# A nanobody against the helical face of an aryl-sulfate sulfotransferase

One isoleucine marks the meeting point of two nanobody loops, CDR2 and CDR3, on a largely helical surface of the aryl-sulfate sulfotransferase from Edwardsiella tarda.

Target sequence: MCTVFSGQNPFNYTSSARSVRICGHVTSIRLENKFWQILESLAISQNKTLGQFISKLYMEALDNNIDMKNFSSLLRCSCLIHLENRVDQVNAA

Starting nanobody: EVQLVESGGGLVQAGGSLRLSCAASGFTLRSLGMGWYRQAPGKQRVVVASILLDIPLYYPDSVKGRFTISRDNAKNTVYLQMNSLKPEDTAVYYCAKYEGLFTRRVHWGQGTQVTVSS

Co-folded model of the target and the binder:
């Protein structure tokens, strides 16, 4: 068994559910813990709390007729785009 | 087929403003994300803003607070409002549509020149 696999932090790919208040309703969202970390960073970059950011994205998804069973995937997509852009900017500087 | 047509570039004095538009057309209305990139002469094309639906996802520090990305879903158009322009903002600006979840595979527009004189 090689060191690379034993060196992975299991917390990063373990999922957690968090309760989020959206439009007066409490909704439970389950994401891998690494995505929660990226979402927190993304919200800060927008001068929003995590709840504010998720609520805004939720409302935009409804306005664009996104099937809400796909909302966790939309959250993951926002994280991936944000992270990729941030990494690319560091490399270009 | 996706087509991206940028407009709104031109010559402006430092401290001025421009609004770029990117009109999108095609059969891939499920685009998850859009971006604005710029390429100065002899430099790599770099991101200046990205957006998913109506939510901005990234601005580099060099433009944060001065540039604003936005989207009009009814017109299928993405905008870049550029305020307090500086000579170092001079570049060809490109609209991009991200292909799926990976930002490294994008459809590009033709580009629009922005020139900021001192």
């Amino acid at each position: 068994m090689c060191t690379v696999f034993s060196g992975q932090n299991p917390f990063n790919y373990t999922s957690s559910a968090r309760s989020v208040r959206i439009c007066g309703h409490v909704t439970s969202i389950r994401l891998e813990n690494k995505f929660w970390q990226i979402l927190e960073s993304l919200a800060i970059s927008q001068n929003k709390t995590l709840g504010q950011f998720i609520s805004k994205l939720y409302m935009e998804a409804l306005d664009n007729n996104i099937d809400m069973k796909n909302f966790s995937s939309l959250l993951r997509c926002s994280c991936l785009i944000h992270l990729e852009n941030r990494v690319d900017q560091v490399n270009a500087a | 087929e996706v087509q991206l047509v940028e407009s709104g570039g031109g010559l402006v004095q430092a401290g001025g403003s421009l609004r770029l538009s990117c009109a999108a057309s095609g059969f891939t209305l499920r685009s998850l994300g859009m971006g604005w990139y710029r390429q100065a002469p002899g430099k790599q094309r770099v991101v200046v803003a990205s957006i998913l639906l109506d939510i901005p996802l990234y601005y580099p520090d060099s433009v944060k607070g001065r540039f604003t990305i936005s989207r009009d879903n009814a017109k299928n158009t993405v905008y870049l409002q550029m305020n307090s322009l500086k000579p170092e903002d001079t570049a060809v600006y490109y609209c991009a549509k991200y292909e799926g979840l990976f930002t490294r595979r994008v459809h590009w527009g033709q580009g629009t020149q922005v020139t900021v004189s001192s």

That isoleucine is target Ile81; numbering is sequential along each chain and follows no antibody scheme. All structures and outcomes here are computed, and none is confirmed by experiment. Each mutant is compared with the template, the best design up to that point.

## CDR2 and its neighbors

The first mutant combines L52M and L53F and is expected to be a much weaker binder. In the template, binder Leu52 rests against target Leu74 and Ser78, and binder Leu53 against target Glu60, Ala61 and Asn64. The mutant cannot be placed reliably, perhaps because a longer chain or a rigid ring fits poorly there.

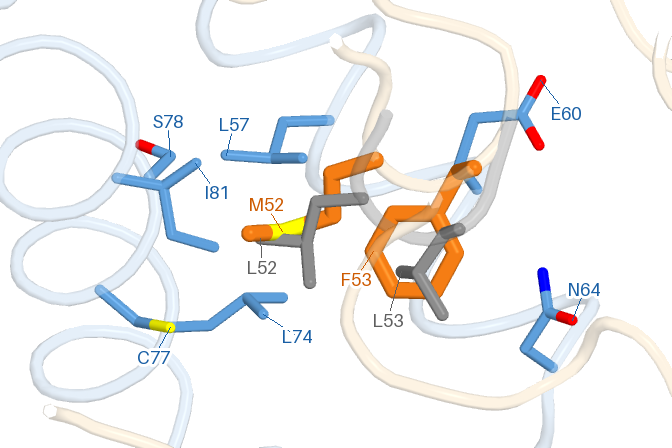
L52M and L53F near target Glu60, Asn64, Leu74 and Ser78, with old side chains gray, new ones orange and target residues blue. Only one of the repeated predictions is pictured each time, with dashes for its possible hydrogen bonds; the text goes by what most predictions agree on, which may be fewer bonds.

R30K with D54G is expected to give a stronger binder, which becomes the template. Binder Asp54 holds a negative charge close to target Glu60, so glycine probably relieves a repulsion. In CDR1, Arg30 has no steady partner, and Lys30 only brushes target Asn64 and Asn65.

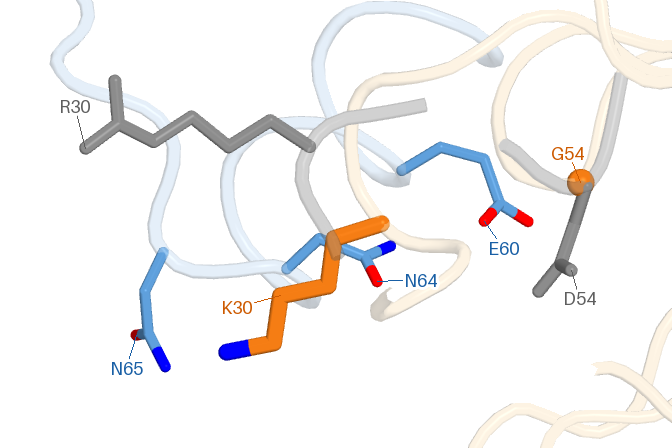
R30K and D54G near target Glu60, Asn64 and Asn65, with the old binder laid onto the new pose.

With L52Y, a much weaker binder is expected. The tyrosine keeps target Ser78 but trades Leu74 for Ile81, while binder Leu53 loses target Glu60. Although contacts form elsewhere, the bulky ring seems to unseat the loop.

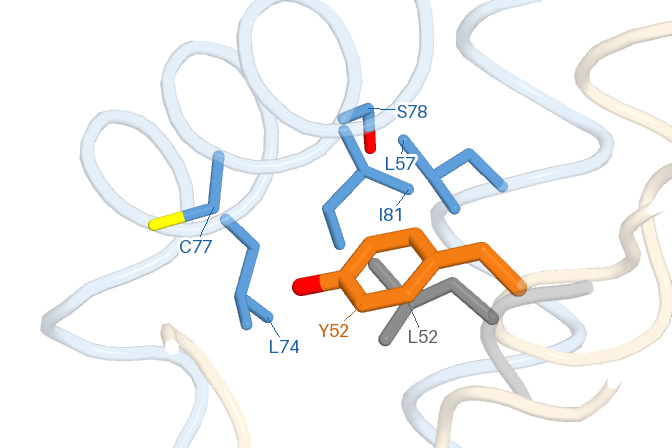
L52Y near target Leu74, Ser78 and Ile81.

The I55V mutant is expected to be a stronger binder and is carried forward. Like isoleucine, valine lies against target Phe53, Lys56, Leu57 and Glu60, and the binder's own Leu57 now reaches target Phe53. One carbon fewer may let CDR2 settle better, despite the loss of a backbone hydrogen bond to target Gln46 and a salt bridge to Glu84.

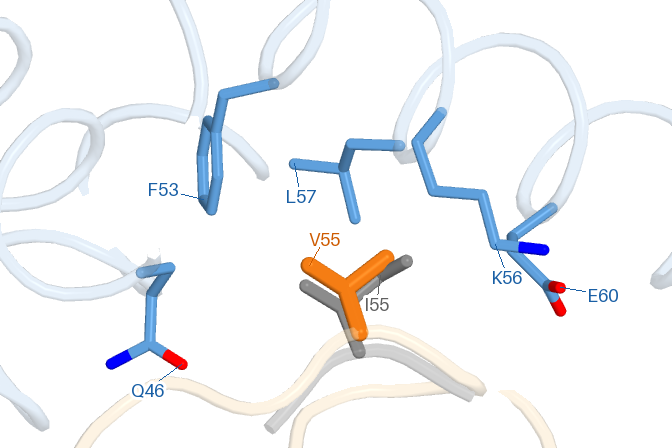
I55V beside target Phe53, Lys56, Leu57 and Glu60.

## Along the Ile81 helix

Together, L52R, L101M and T103L are expected to make a far weaker binder. In the template, binder Leu52 and Leu101 share target Cys77, and binder Thr103 hydrogen-bonds to target Glu84. The mutant has no dependable modelled position. Burying a charge near target Leu74 is a plausible cause, but the swaps cannot be separated.

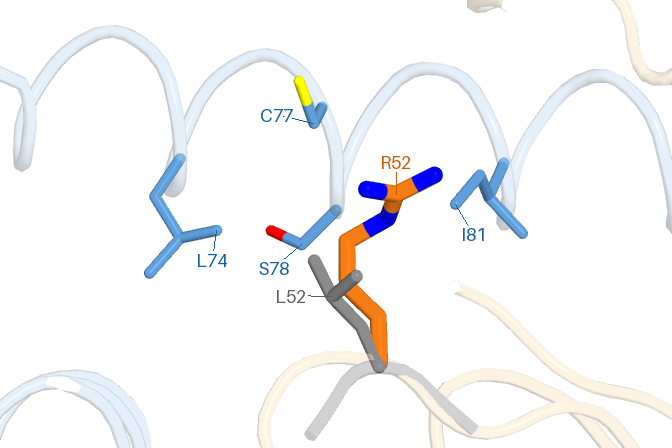
L52R near target Leu74, Cys77 and Ser78, with the mutant laid onto the template's pose.

P56N with Y58N, both in CDR2, is expected to yield a much weaker binder. Binder Pro56 only grazes target Gln46 and Phe53, whereas binder Tyr58 lies across target Asn85, Arg86 and Gln89. No convincing complex emerges, possibly because asparagines supply neither proline's rigidity nor tyrosine's broad face.

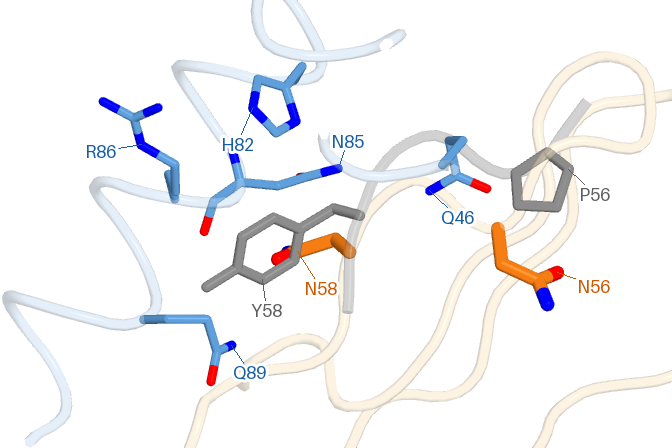
P56N and Y58N near target Gln46, Asn85, Arg86 and Gln89.

## The Asn64 edge and the middle of CDR2

K30R restores the original CDR1 residue and is expected to be an equally good binder, so the template keeps lysine. Arginine leans more fully on target Asn64, to no evident benefit. This indifference suggests that D54G accounts for the earlier gain.

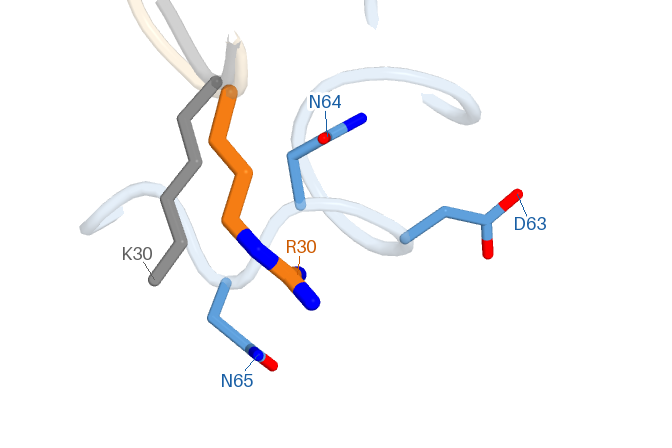
K30R beside target Asp63, Asn64 and Asn65.

The L53T mutant is expected to be a far weaker binder. Leucine spans target Glu60, Ala61, Asn64 and Leu74, whereas threonine meets only Ile66 and Leu74. Binder Gly54 also loses its backbone hydrogen bond to target Glu60. A short, polar side chain apparently cannot fill this space.

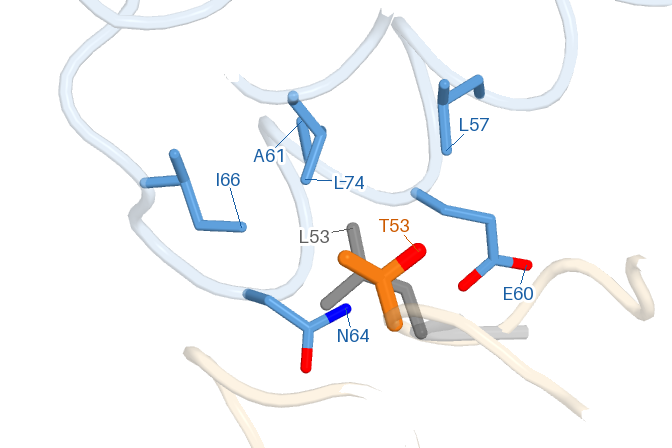
L53T among target Glu60, Ala61, Asn64, Ile66 and Leu74.

For L57P, the expectation is a much weaker binder. Binder Leu57 contacts target Phe53, Ser78 and Ile81, and its backbone hydrogen-bonds to target His82. Proline is shorter, constrains the backbone and lacks an amide hydrogen, any of which could explain why the mutant's placement is uncertain.

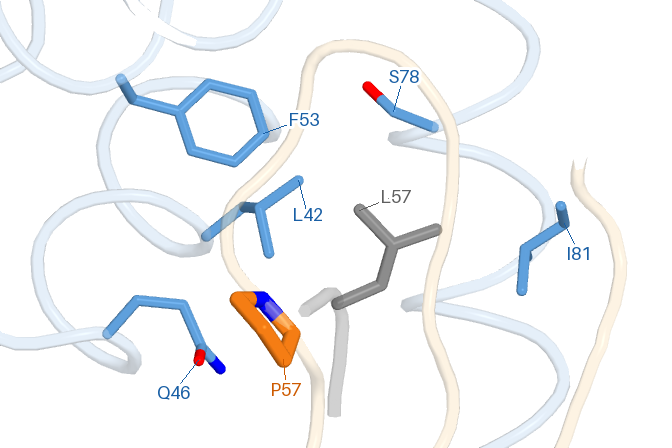
L57P near target Phe53, Ser78 and Ile81, with the mutant laid onto the template's pose.

Pairing S31D with L53F is expected to produce a far weaker binder. Aspartate gives up serine's faint contact with target Ile66. Phenylalanine keeps target Asn64 and Leu74 but leaves Glu60 and Ala61 for Leu57 and Ile66. The drift resembles that of threonine and suggests that leucine's shape matters, although S31D may contribute.

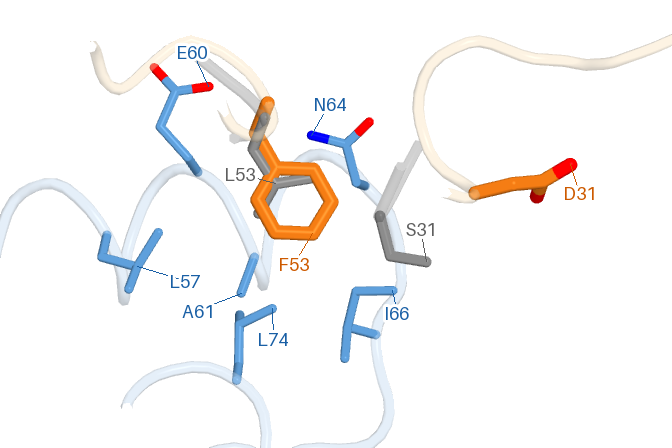
S31D and L53F near target Glu60, Ala61, Asn64 and Ile66.

## Where CDR2 and CDR3 meet

Y98F, in CDR3, is expected to be a weaker binder. Either ring touches target Ile81, so the local contacts do not explain why the hydroxyl matters. The effect may be indirect, since binder Val55 loses target Glu60 and binder Thr103 loses target Ile81.

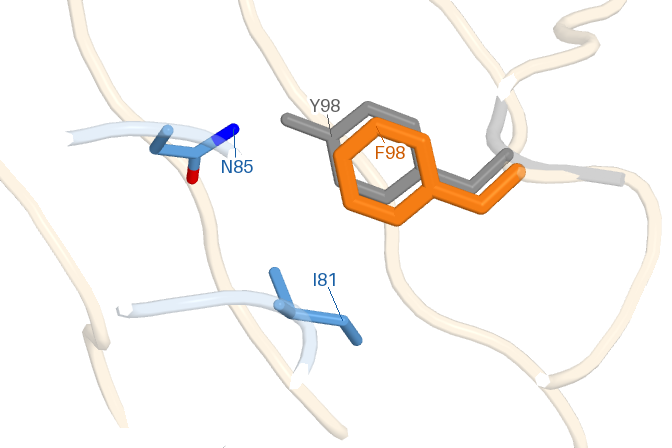
Y98F beside target Ile81 and Asn85.

L52Y, now on the template carrying Val55, is expected to be a much weaker binder. This time the ring retains target Leu74 and Ser78 and exchanges Cys77 for Ile81. Binder Leu53 and Gly54 lose their hold on target Glu60, again suggesting that bulk here displaces the loop.

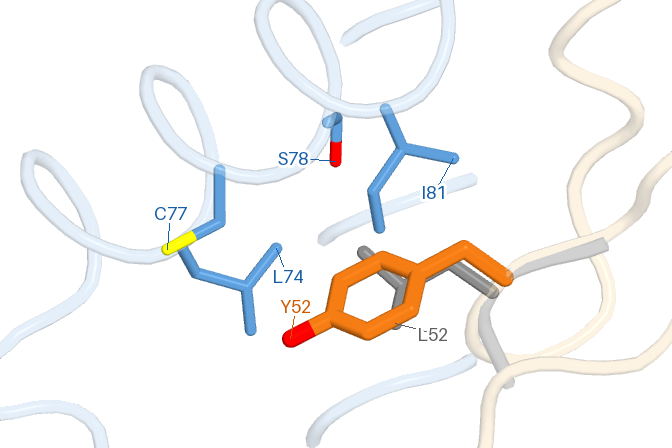
L52Y among target Leu74, Cys77, Ser78 and Ile81.

The mutant with L52Y, L53Y and R104D is expected to be a far weaker binder. It replaces both well-seated leucines and an arginine that skims target Glu84, and it finds no trustworthy arrangement on the target. L52Y could suffice to explain this, though aspartate might also repel the glutamate.

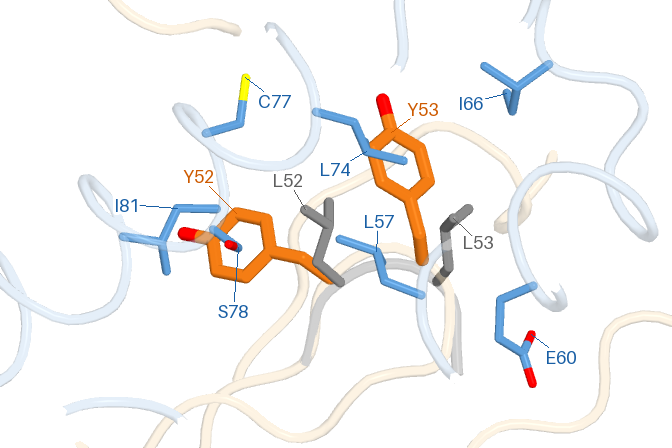
L52Y and L53Y near target Glu60, Leu74 and Ser78, with the mutant laid onto the template's pose.

Combining G33A, Y59F and Y98R is expected to give a stronger binder, and all three swaps enter the template. Binder positions 33 and 59 remain in slight contact with target Ile81 and Gln46, respectively. Binder Arg98 keeps tyrosine's contact with target Ile81 and adds a salt bridge to Glu84, while framework Asn73 shifts its hydrogen bond from target Asn64 to Glu60. Arginine's aliphatic stem and charged tip suit a hydrophobic residue beside an acid, making it a likely contributor, but no mutant isolates it.

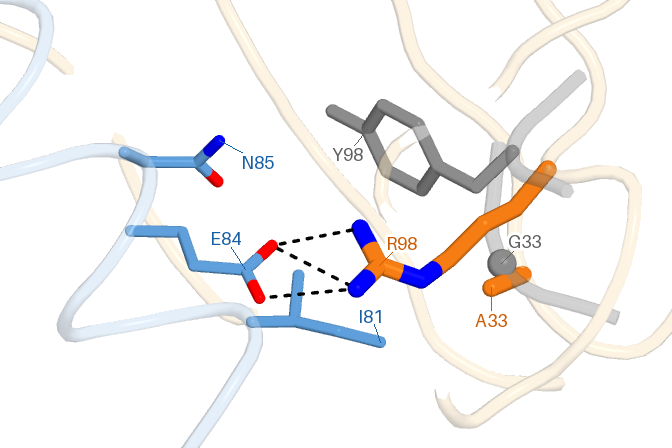
G33A and Y98R near target Ile81, Glu84 and Asn85.

## From His82 toward the end of the helix

With L57Y and R104H, the nanobody is expected to be a much weaker binder. Tyrosine forms new hydrogen bonds to target Gln46, Ser78 and Cys79, but gives up leucine's contact with Ile81 and the backbone bond to His82. Binder Leu52 also loses target Leu74 and Ser78. Histidine hardly reaches target Glu84 and lacks arginine's salt bridge to Asp88. Disturbed packing, lost charge or both may outweigh the new bonds.

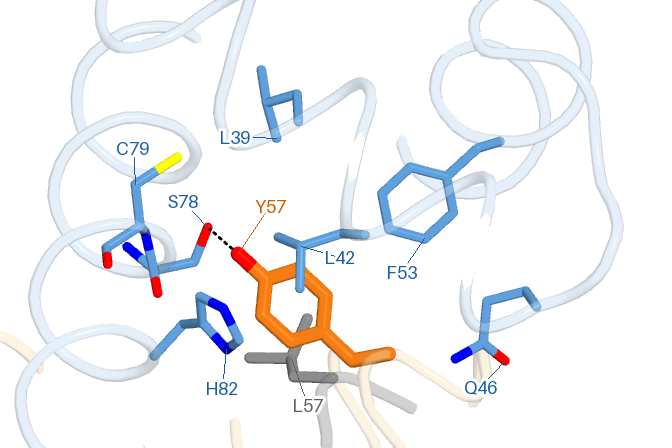
L57Y among target Leu42, Gln46, Phe53, Ser78 and His82.

Y58Q is expected to be a far weaker binder. The template's tyrosine covers target Asn85 and Arg86, and with glutamine the complex is no longer reliably predicted. As with the earlier asparagine, an amide appears to be a poor substitute for the aromatic surface.

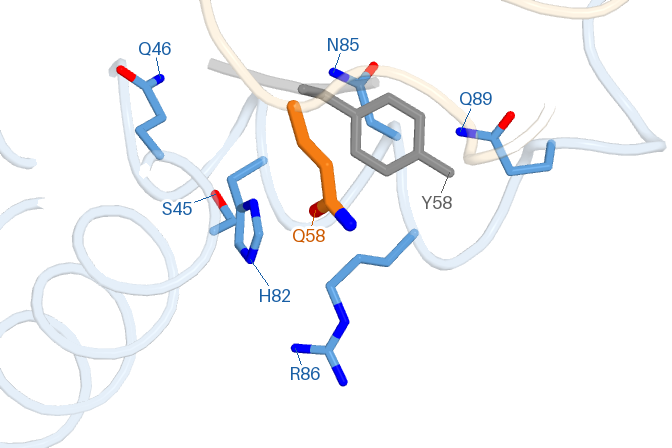
Y58Q near target His82, Asn85, Arg86 and Gln89.

## The interface as a whole

The best design carries R30K, G33A, D54G, I55V, Y59F and Y98R. Its interface is predicted with confidence, and it is expected to be a much stronger binder than the starting nanobody.

Final nanobody: EVQLVESGGGLVQAGGSLRLSCAASGFTLKSLAMGWYRQAPGKQRVVVASILLGVPLYFPDSVKGRFTISRDNAKNTVYLQMNSLKPEDTAVYYCAKREGLFTRRVHWGQGTQVTVSS

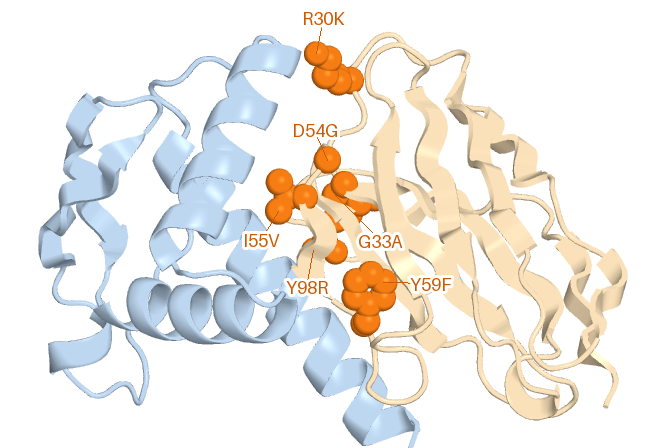
The final complex, with the target pale blue, the binder pale orange and side chains that differ from the start as orange spheres.

The predictions favor an interface carried by aliphatic side chains in CDR2. Binder Leu52 sits against target Leu74 and Ser78, binder Leu53 against target Ala61 and Asn64, and binder Val55 and Leu57 around target Phe53. They also favor an uncharged glycine at binder position 54, beside target Glu60, and an aromatic ring at 58. In CDR3, the preferred design places Leu101 and Phe102 against target Cys77, with arginines at 98 and 104 facing target Glu84 and Asp88. Binder position 30 accepts lysine or arginine.

The single swaps argue against tyrosine at 52, threonine at 53, proline at 57, glutamine at 58 and phenylalanine at 98. Less directly, the combined swaps argue against rings at 53 or 57 and against acidic side chains near the target's glutamates.